# Improving a nanobody against a PqqD family protein, one round at a time

Target, a PqqD family protein from a Deltaproteobacteria bacterium: MDPTLMNRLKDIAVSESGFLFDPYSGSTFNTNDTGRLILQLLKEGKDIETIQSEIRNFFTITEEDIRSDIYEFINLLKEAELLPKSFLF
Starting binder, a nanobody: QVKLEESGGGLVQAGGSLRLSCAASERNLIGYTIAWFRQAPGAEREFVAVIKWYSGRTYYADSVKGRFTISRDNAKVTVYLQMNNLKREDTAVYFCAVIDSFLTLRAAEEYDYWGQGTQVTVSS

Every structure and every change in binding below is computed, not measured: the changes reflect how a structure prediction model scores each variant's interface. Residues are numbered sequentially along each chain.

1. It would seem that Gly31 to Met in CDR1, together with Arg57 to His in CDR2, leaves predicted affinity for the target higher. Gly31 offers only a backbone hydrogen bond to target Asn32. Met31 keeps it and also packs against Phe29, Thr31, Asn32 and Phe73. Arg57 has a salt bridge with target Glu72; His57 has a hydrogen bond there instead. The added hydrophobic contact probably helps, but the pair is not separated. Both substitutions join the parent sequence.

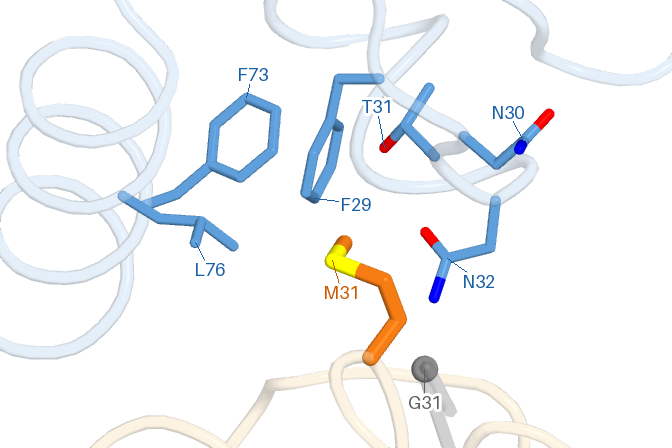
Gly31 to Met, with the old side chain in gray, the new one in orange and target residues including Phe29, Asn32 and Phe73 in blue. Only one of the repeated predictions is pictured each time, with dashes for its possible hydrogen bonds; the text counts only contacts that most of the models share.

2. The variant with Tyr59 to Trp (CDR2) and Leu103 to Ile (CDR3) is set against the parent sequence, and its predicted binding is found to be inferior. Tyr59 has only marginal contact with the target, and Trp59 has none that lasts. Ile103 still packs on Thr34, Phe59 and Asp69, but exchanges Ile61 for Ile55, while neighboring Phe102, Thr104 and Leu105 each lose a contact. Perhaps isoleucine's branched shape suits this pocket less well. The parent sequence stands.

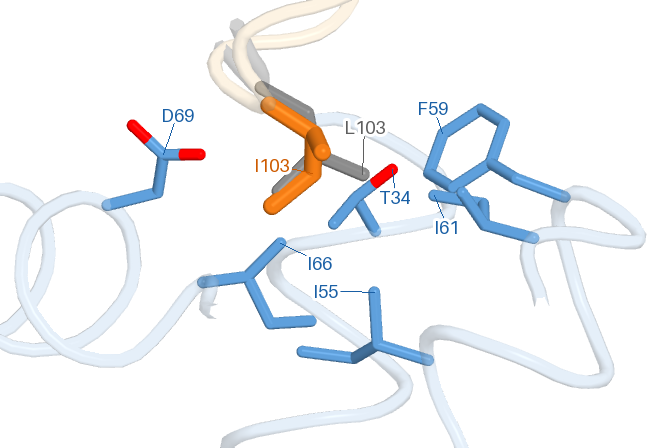
Leu103 to Ile, shown with target residues including Thr34, Ile55, Phe59 and Ile61.

3. With Asp100 to Val and Arg106 to Lys, both in CDR3, the variant's predicted affinity for the target decreases sharply. In the parent sequence, Asp100 hydrogen-bonds to target Asn32 and Arg106 forms a salt bridge with target Asp65. The model does not settle on a reliable arrangement for the variant, so its new contacts cannot be read. Valine's side chain cannot hydrogen-bond to Asn32, a likely part of the loss. Neither substitution is kept.

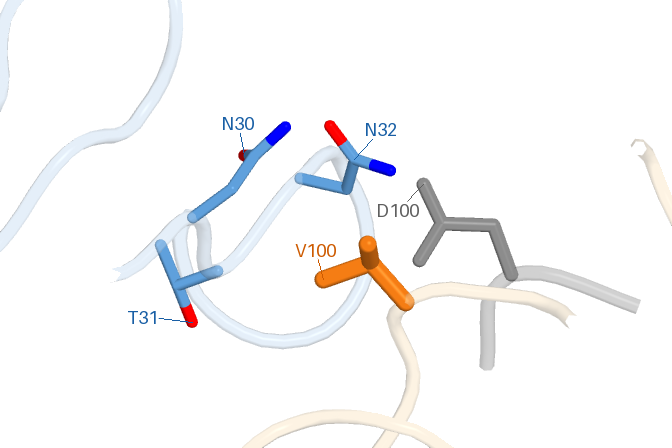
Asp100 to Val, beside target residues Asn30, Thr31 and Asn32.

4. Our calculations indicate that Met31 to Asn (CDR1) with Thr104 to Val (CDR3) strongly disfavors complex formation with the target. Met31 has been packing on Phe29 and Phe73, while Thr104 hydrogen-bonds to Asp69 through both backbone and side chain. The variant's pose is too uncertain to show what replaces these contacts. A plausible reason is polarity in the wrong places: Asn is less hydrophobic than Met, and Val loses Thr's hydroxyl. The parent sequence is unchanged.

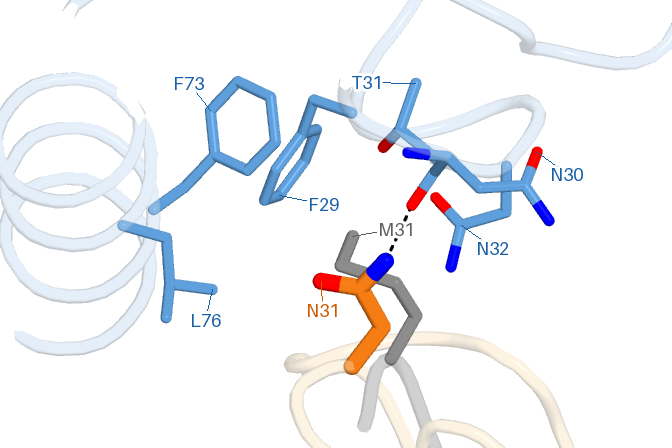
Met31 to Asn, shown with target residues including Phe29, Asn32, Phe73 and Leu76.

5. Note on Leu105 to Val, in CDR3: predicted binding goes down. Leu105 packs on Phe59 and Ile61 in a target loop; Val105 only grazes Phe59. Because this substitution is made alone, the loss can be assigned to it, and the likely reason is size, since valine is shorter and reaches less of the hydrophobic surface. Leu105 stays.

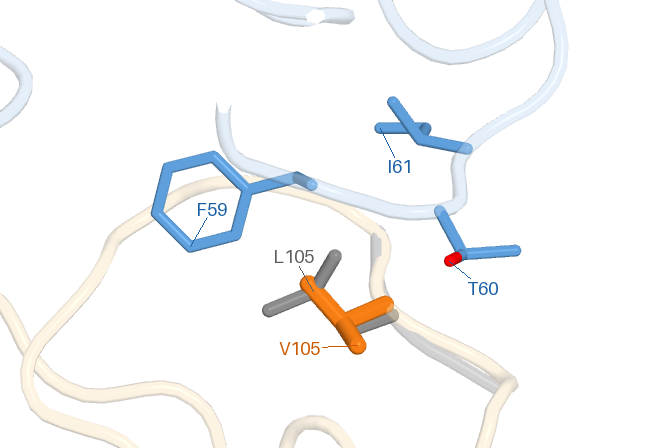
Leu105 to Val, next to target residues Phe59, Thr60 and Ile61.

6. It would seem that Leu103 to Gly with Thr104 to Ser, neighbors in CDR3, leaves predicted affinity for the target much lower. Leu103 packs on Thr34, Phe59, Ile61 and Asp69, whereas glycine has no side chain to do so. Serine retains a hydroxyl, so the missing leucine is the more obvious suspect, though the pair is untested separately and the variant's pose is unreliable. The parent sequence carries on.

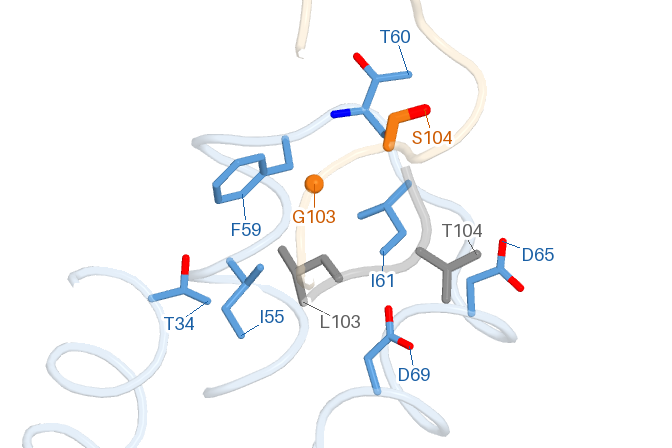
Leu103 to Gly and Thr104 to Ser, laid onto the earlier design's pose, with target residues including Thr34, Phe59, Asp65 and Asp69.

7. The variant with Leu105 to Asn and Glu110 to Gln, both in CDR3, is set against the parent sequence, and its predicted binding is found to be inferior. Asn105 gives up the packing on Phe59 and Ile61 for a faint touch on Thr60. Gln110 loses the hydrogen bonds Glu110 makes to Thr60, including one to its backbone. A polar side chain probably serves poorly at position 105, but the share owed to each substitution is unknown. Neither is adopted.

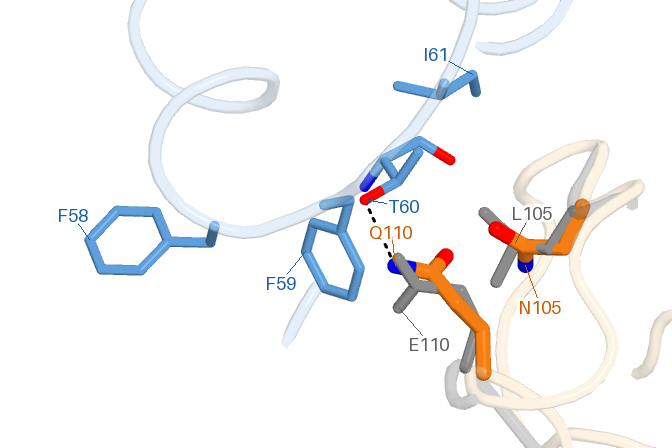
Glu110 to Gln and Leu105 to Asn, with target residues Phe58, Phe59, Thr60 and Ile61.

8. The Arg106 to Val variant, changed only at that CDR3 position, shows a large decrease in predicted affinity for the target. Arg106 forms a salt bridge with Asp65 on a target helix; Val106 has no lasting contact. Nearby, Leu105 loses Ile61 and Glu110 loses one hydrogen bond to Thr60. The simplest inference is that an uncharged side chain leaves acidic Asp65 without its partner. Arg106 remains.

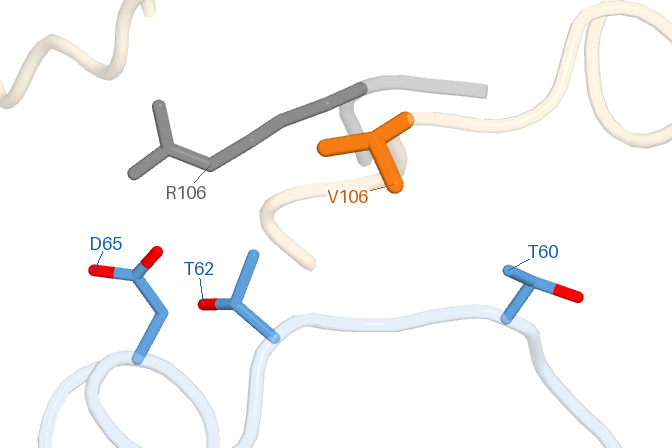
Arg106 to Val, near target residues Thr60, Thr62 and Asp65.

9. Our calculations indicate that Leu103 to Phe with Thr104 to Arg, in CDR3, strongly disfavors complex formation with the target. Yet Phe103 gains packing on Ile38 and Ile55, and Arg104 forms salt bridges with Asp65 and Asp69. Some packing by Phe102 and Leu105 disappears, but the contacts do not account for so large a drop. The bulk of the two new side chains may carry a cost that a contact list misses. The parent sequence holds.

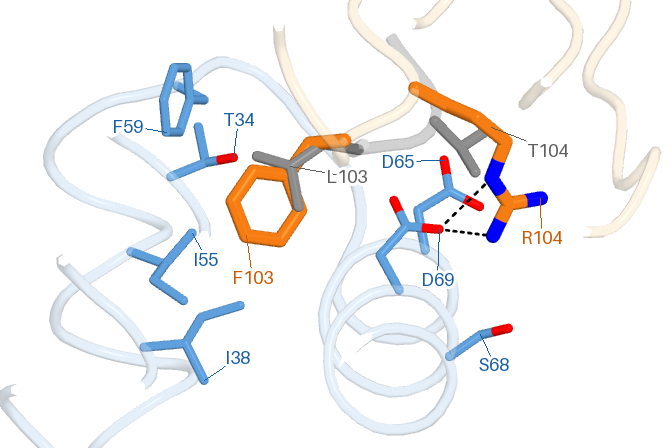
Leu103 to Phe and Thr104 to Arg, with target residues including Ile38, Ile55, Asp65 and Asp69.

10. Note on Met31 to Tyr (CDR1) with Leu103 to Arg (CDR3): predicted binding goes down, and by a wide margin. No dependable pose emerges, so only the parent contacts can guide us. Leu103 sits against Phe59 and Ile61, where arginine would bring a charge to a largely hydrophobic patch, a probable penalty. What Tyr31 does by itself stays unknown. Both are dropped.

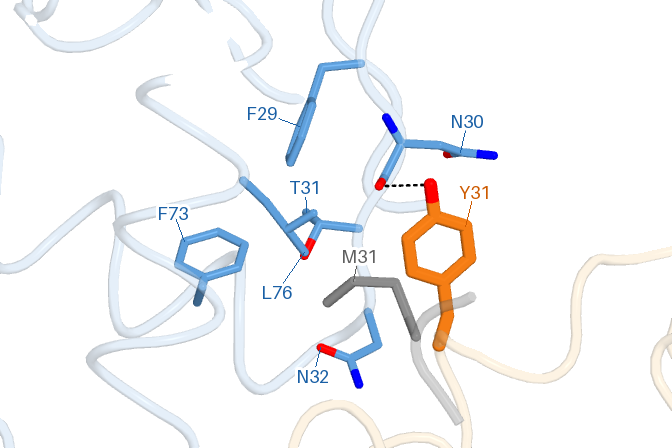
Met31 to Tyr, shown with target residues including Phe29, Asn32, Phe73 and Leu76.

11. It would seem that Ser55 to Tyr, a lone substitution in CDR2, leaves predicted affinity for the target higher. Ser55 makes one hydrogen bond to Glu72. Tyr55 instead packs on Glu72 and Glu79 and hydrogen-bonds to Glu79 and to the backbone of Leu76, all on the same target helix. Its larger side chain, with both a ring and a hydroxyl, likely explains the gain. Tyr55 enters the parent sequence.

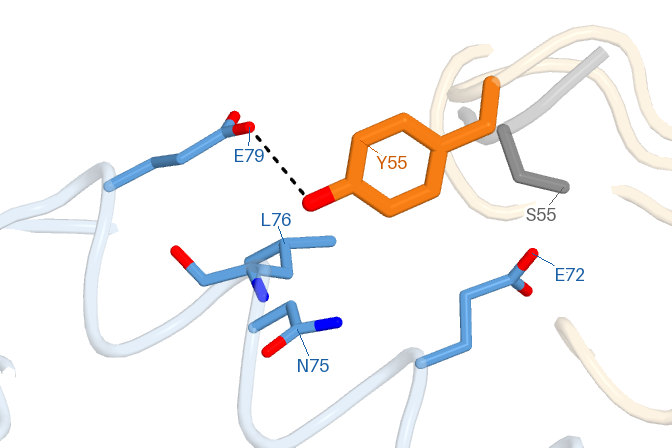
Ser55 to Tyr, against target residues Glu72, Asn75, Leu76 and Glu79.

12. The variant with Tyr55 to Arg (CDR2) and Arg106 to Lys (CDR3) is set against the parent sequence, and its predicted binding is found to be inferior. Lys106 keeps the salt bridge with Asp65. Arg55, despite acidic Glu72 and Glu79 nearby, makes only slight contact with Asn75. The loss of tyrosine's contacts is the more visible change, though lysine may also contribute. The parent sequence is retained.

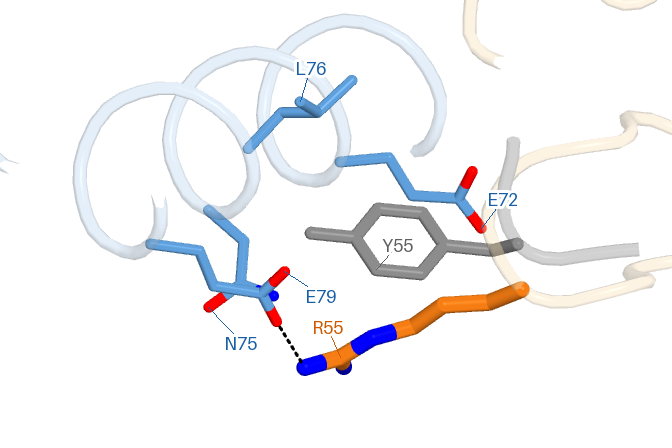
Tyr55 to Arg, beside target residues Glu72, Asn75, Leu76 and Glu79.

13. The Phe102 to Val variant, altered only in CDR3, roughly maintains its predicted affinity for the target. Phe102 packs on Thr34, Gly35, Ile38 and Phe73. Val102 gives up Ile38 but adds a backbone hydrogen bond to Thr34, while Leu103 gains packing on Ile55 and Ile61. These gains may offset the smaller side chain and a few contacts lost elsewhere. With no clear advantage, Val102 is not carried forward here.

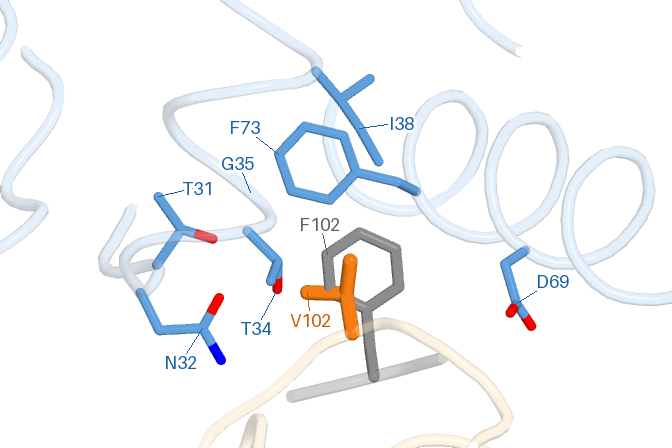
Phe102 to Val, with target residues including Thr34, Gly35, Ile38 and Phe73.

14. Our calculations indicate that Leu103 to Phe with Arg106 to Val, both in CDR3, strongly disfavors complex formation with the target. The pose is again unreliable. Round 8 showed a similarly large predicted loss from Val106 alone, so losing the positive charge opposite Asp65 is probably enough to explain much of this result. Phe103's own effect cannot be extracted. The parent sequence is unchanged.

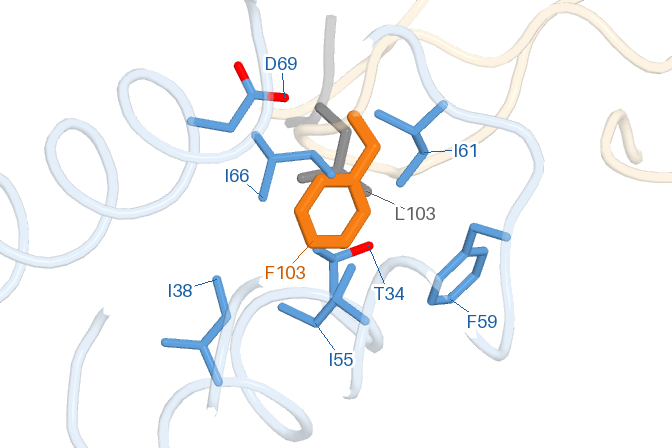
Leu103 to Phe, among target residues including Thr34, Ile38, Ile55 and Phe59.

15. Note on Tyr55 to Ser (CDR2) with Glu110 to Asp (CDR3): predicted binding goes down. Ser55 returns to a single hydrogen bond with Glu72, undoing the substitution that helped in round 11. Asp110 keeps its packing on Phe59 and its bond to the backbone of Thr60, but loses the other hydrogen bond to Thr60. The smaller residue at 55 likely accounts for part of the loss; aspartate's share is unclear. Neither is kept.

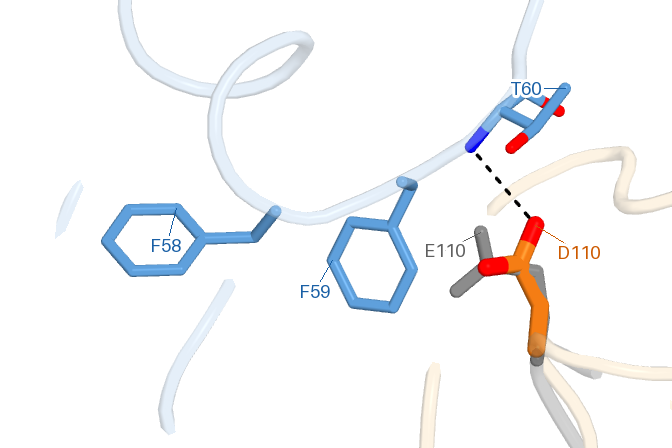
Glu110 to Asp, near target residues Phe58, Phe59 and Thr60.

16. It would seem that Ile30 to Arg (CDR1) with Phe102 to Val (CDR3) leaves predicted affinity for the target higher. Ile30 has no lasting contact, whereas Arg30 packs on Phe29. Val102 again has its backbone hydrogen bond to Thr34, and Met31 shifts some packing from Phe73 to Leu76. Since Val102 alone was neutral in the same parent sequence, Arg30 is the likelier source of the gain, perhaps through its longer reach. Both substitutions are carried forward.

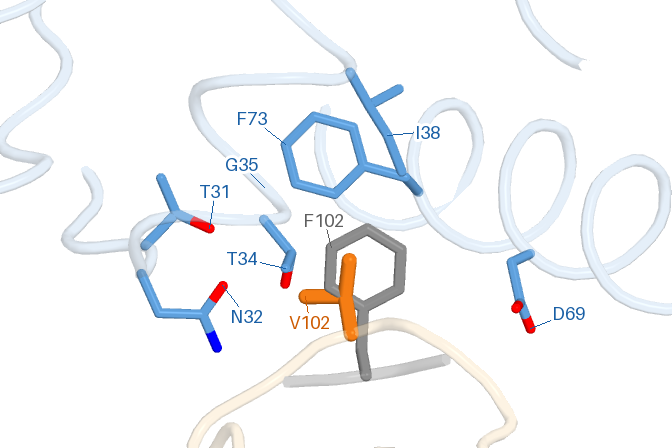
Phe102 to Val, with target residues including Thr34, Gly35, Ile38 and Phe73.

The round 16 variant is the overall best, with predicted binding far stronger than the starting design's. It carries Arg30, Met31, Tyr55, His57 and Val102.

Final design: QVKLEESGGGLVQAGGSLRLSCAASERNLRMYTIAWFRQAPGAEREFVAVIKWYYGHTYYADSVKGRFTISRDNAKVTVYLQMNNLKREDTAVYFCAVIDSVLTLRAAEEYDYWGQGTQVTVSS

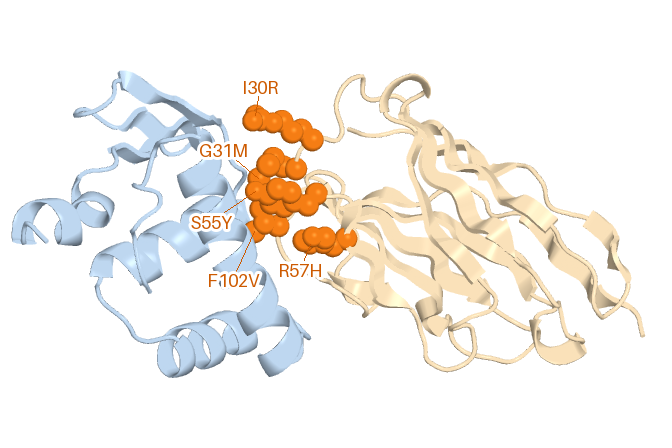
The whole final complex, with the target in pale blue, the binder in pale orange and the side chains that differ from the start as orange spheres.

What does this target want from a binder? The predictions favor a CDR3 that joins hydrophobic packing to well-placed charge. Arg106 should face Asp65: valine there is costly, and lysine, though able to keep the salt bridge, appears only in losing pairs. Leu105 should stay a leucine to cover Phe59 and Ile61. Leu103 also looks best left alone, since isoleucine, glycine, phenylalanine and arginine all lose, though always alongside another substitution. The same caution applies to keeping Asp100, Thr104 and Glu110, which hydrogen-bond to Asn32, Asp69 and Thr60. Position 102 is more forgiving and accepts valine.

Against the helix bearing Glu72, Leu76 and Glu79, the predictions favor tyrosine at position 55 over serine, and probably over arginine. In CDR1, Met31 and Arg30 reach Phe29, though each arrived with a partner. Above all, avoid removing the charge opposite Asp65 or trimming the leucine at 105, and do not assume that more contacts mean better binding: round 9 gained several and still fell far behind.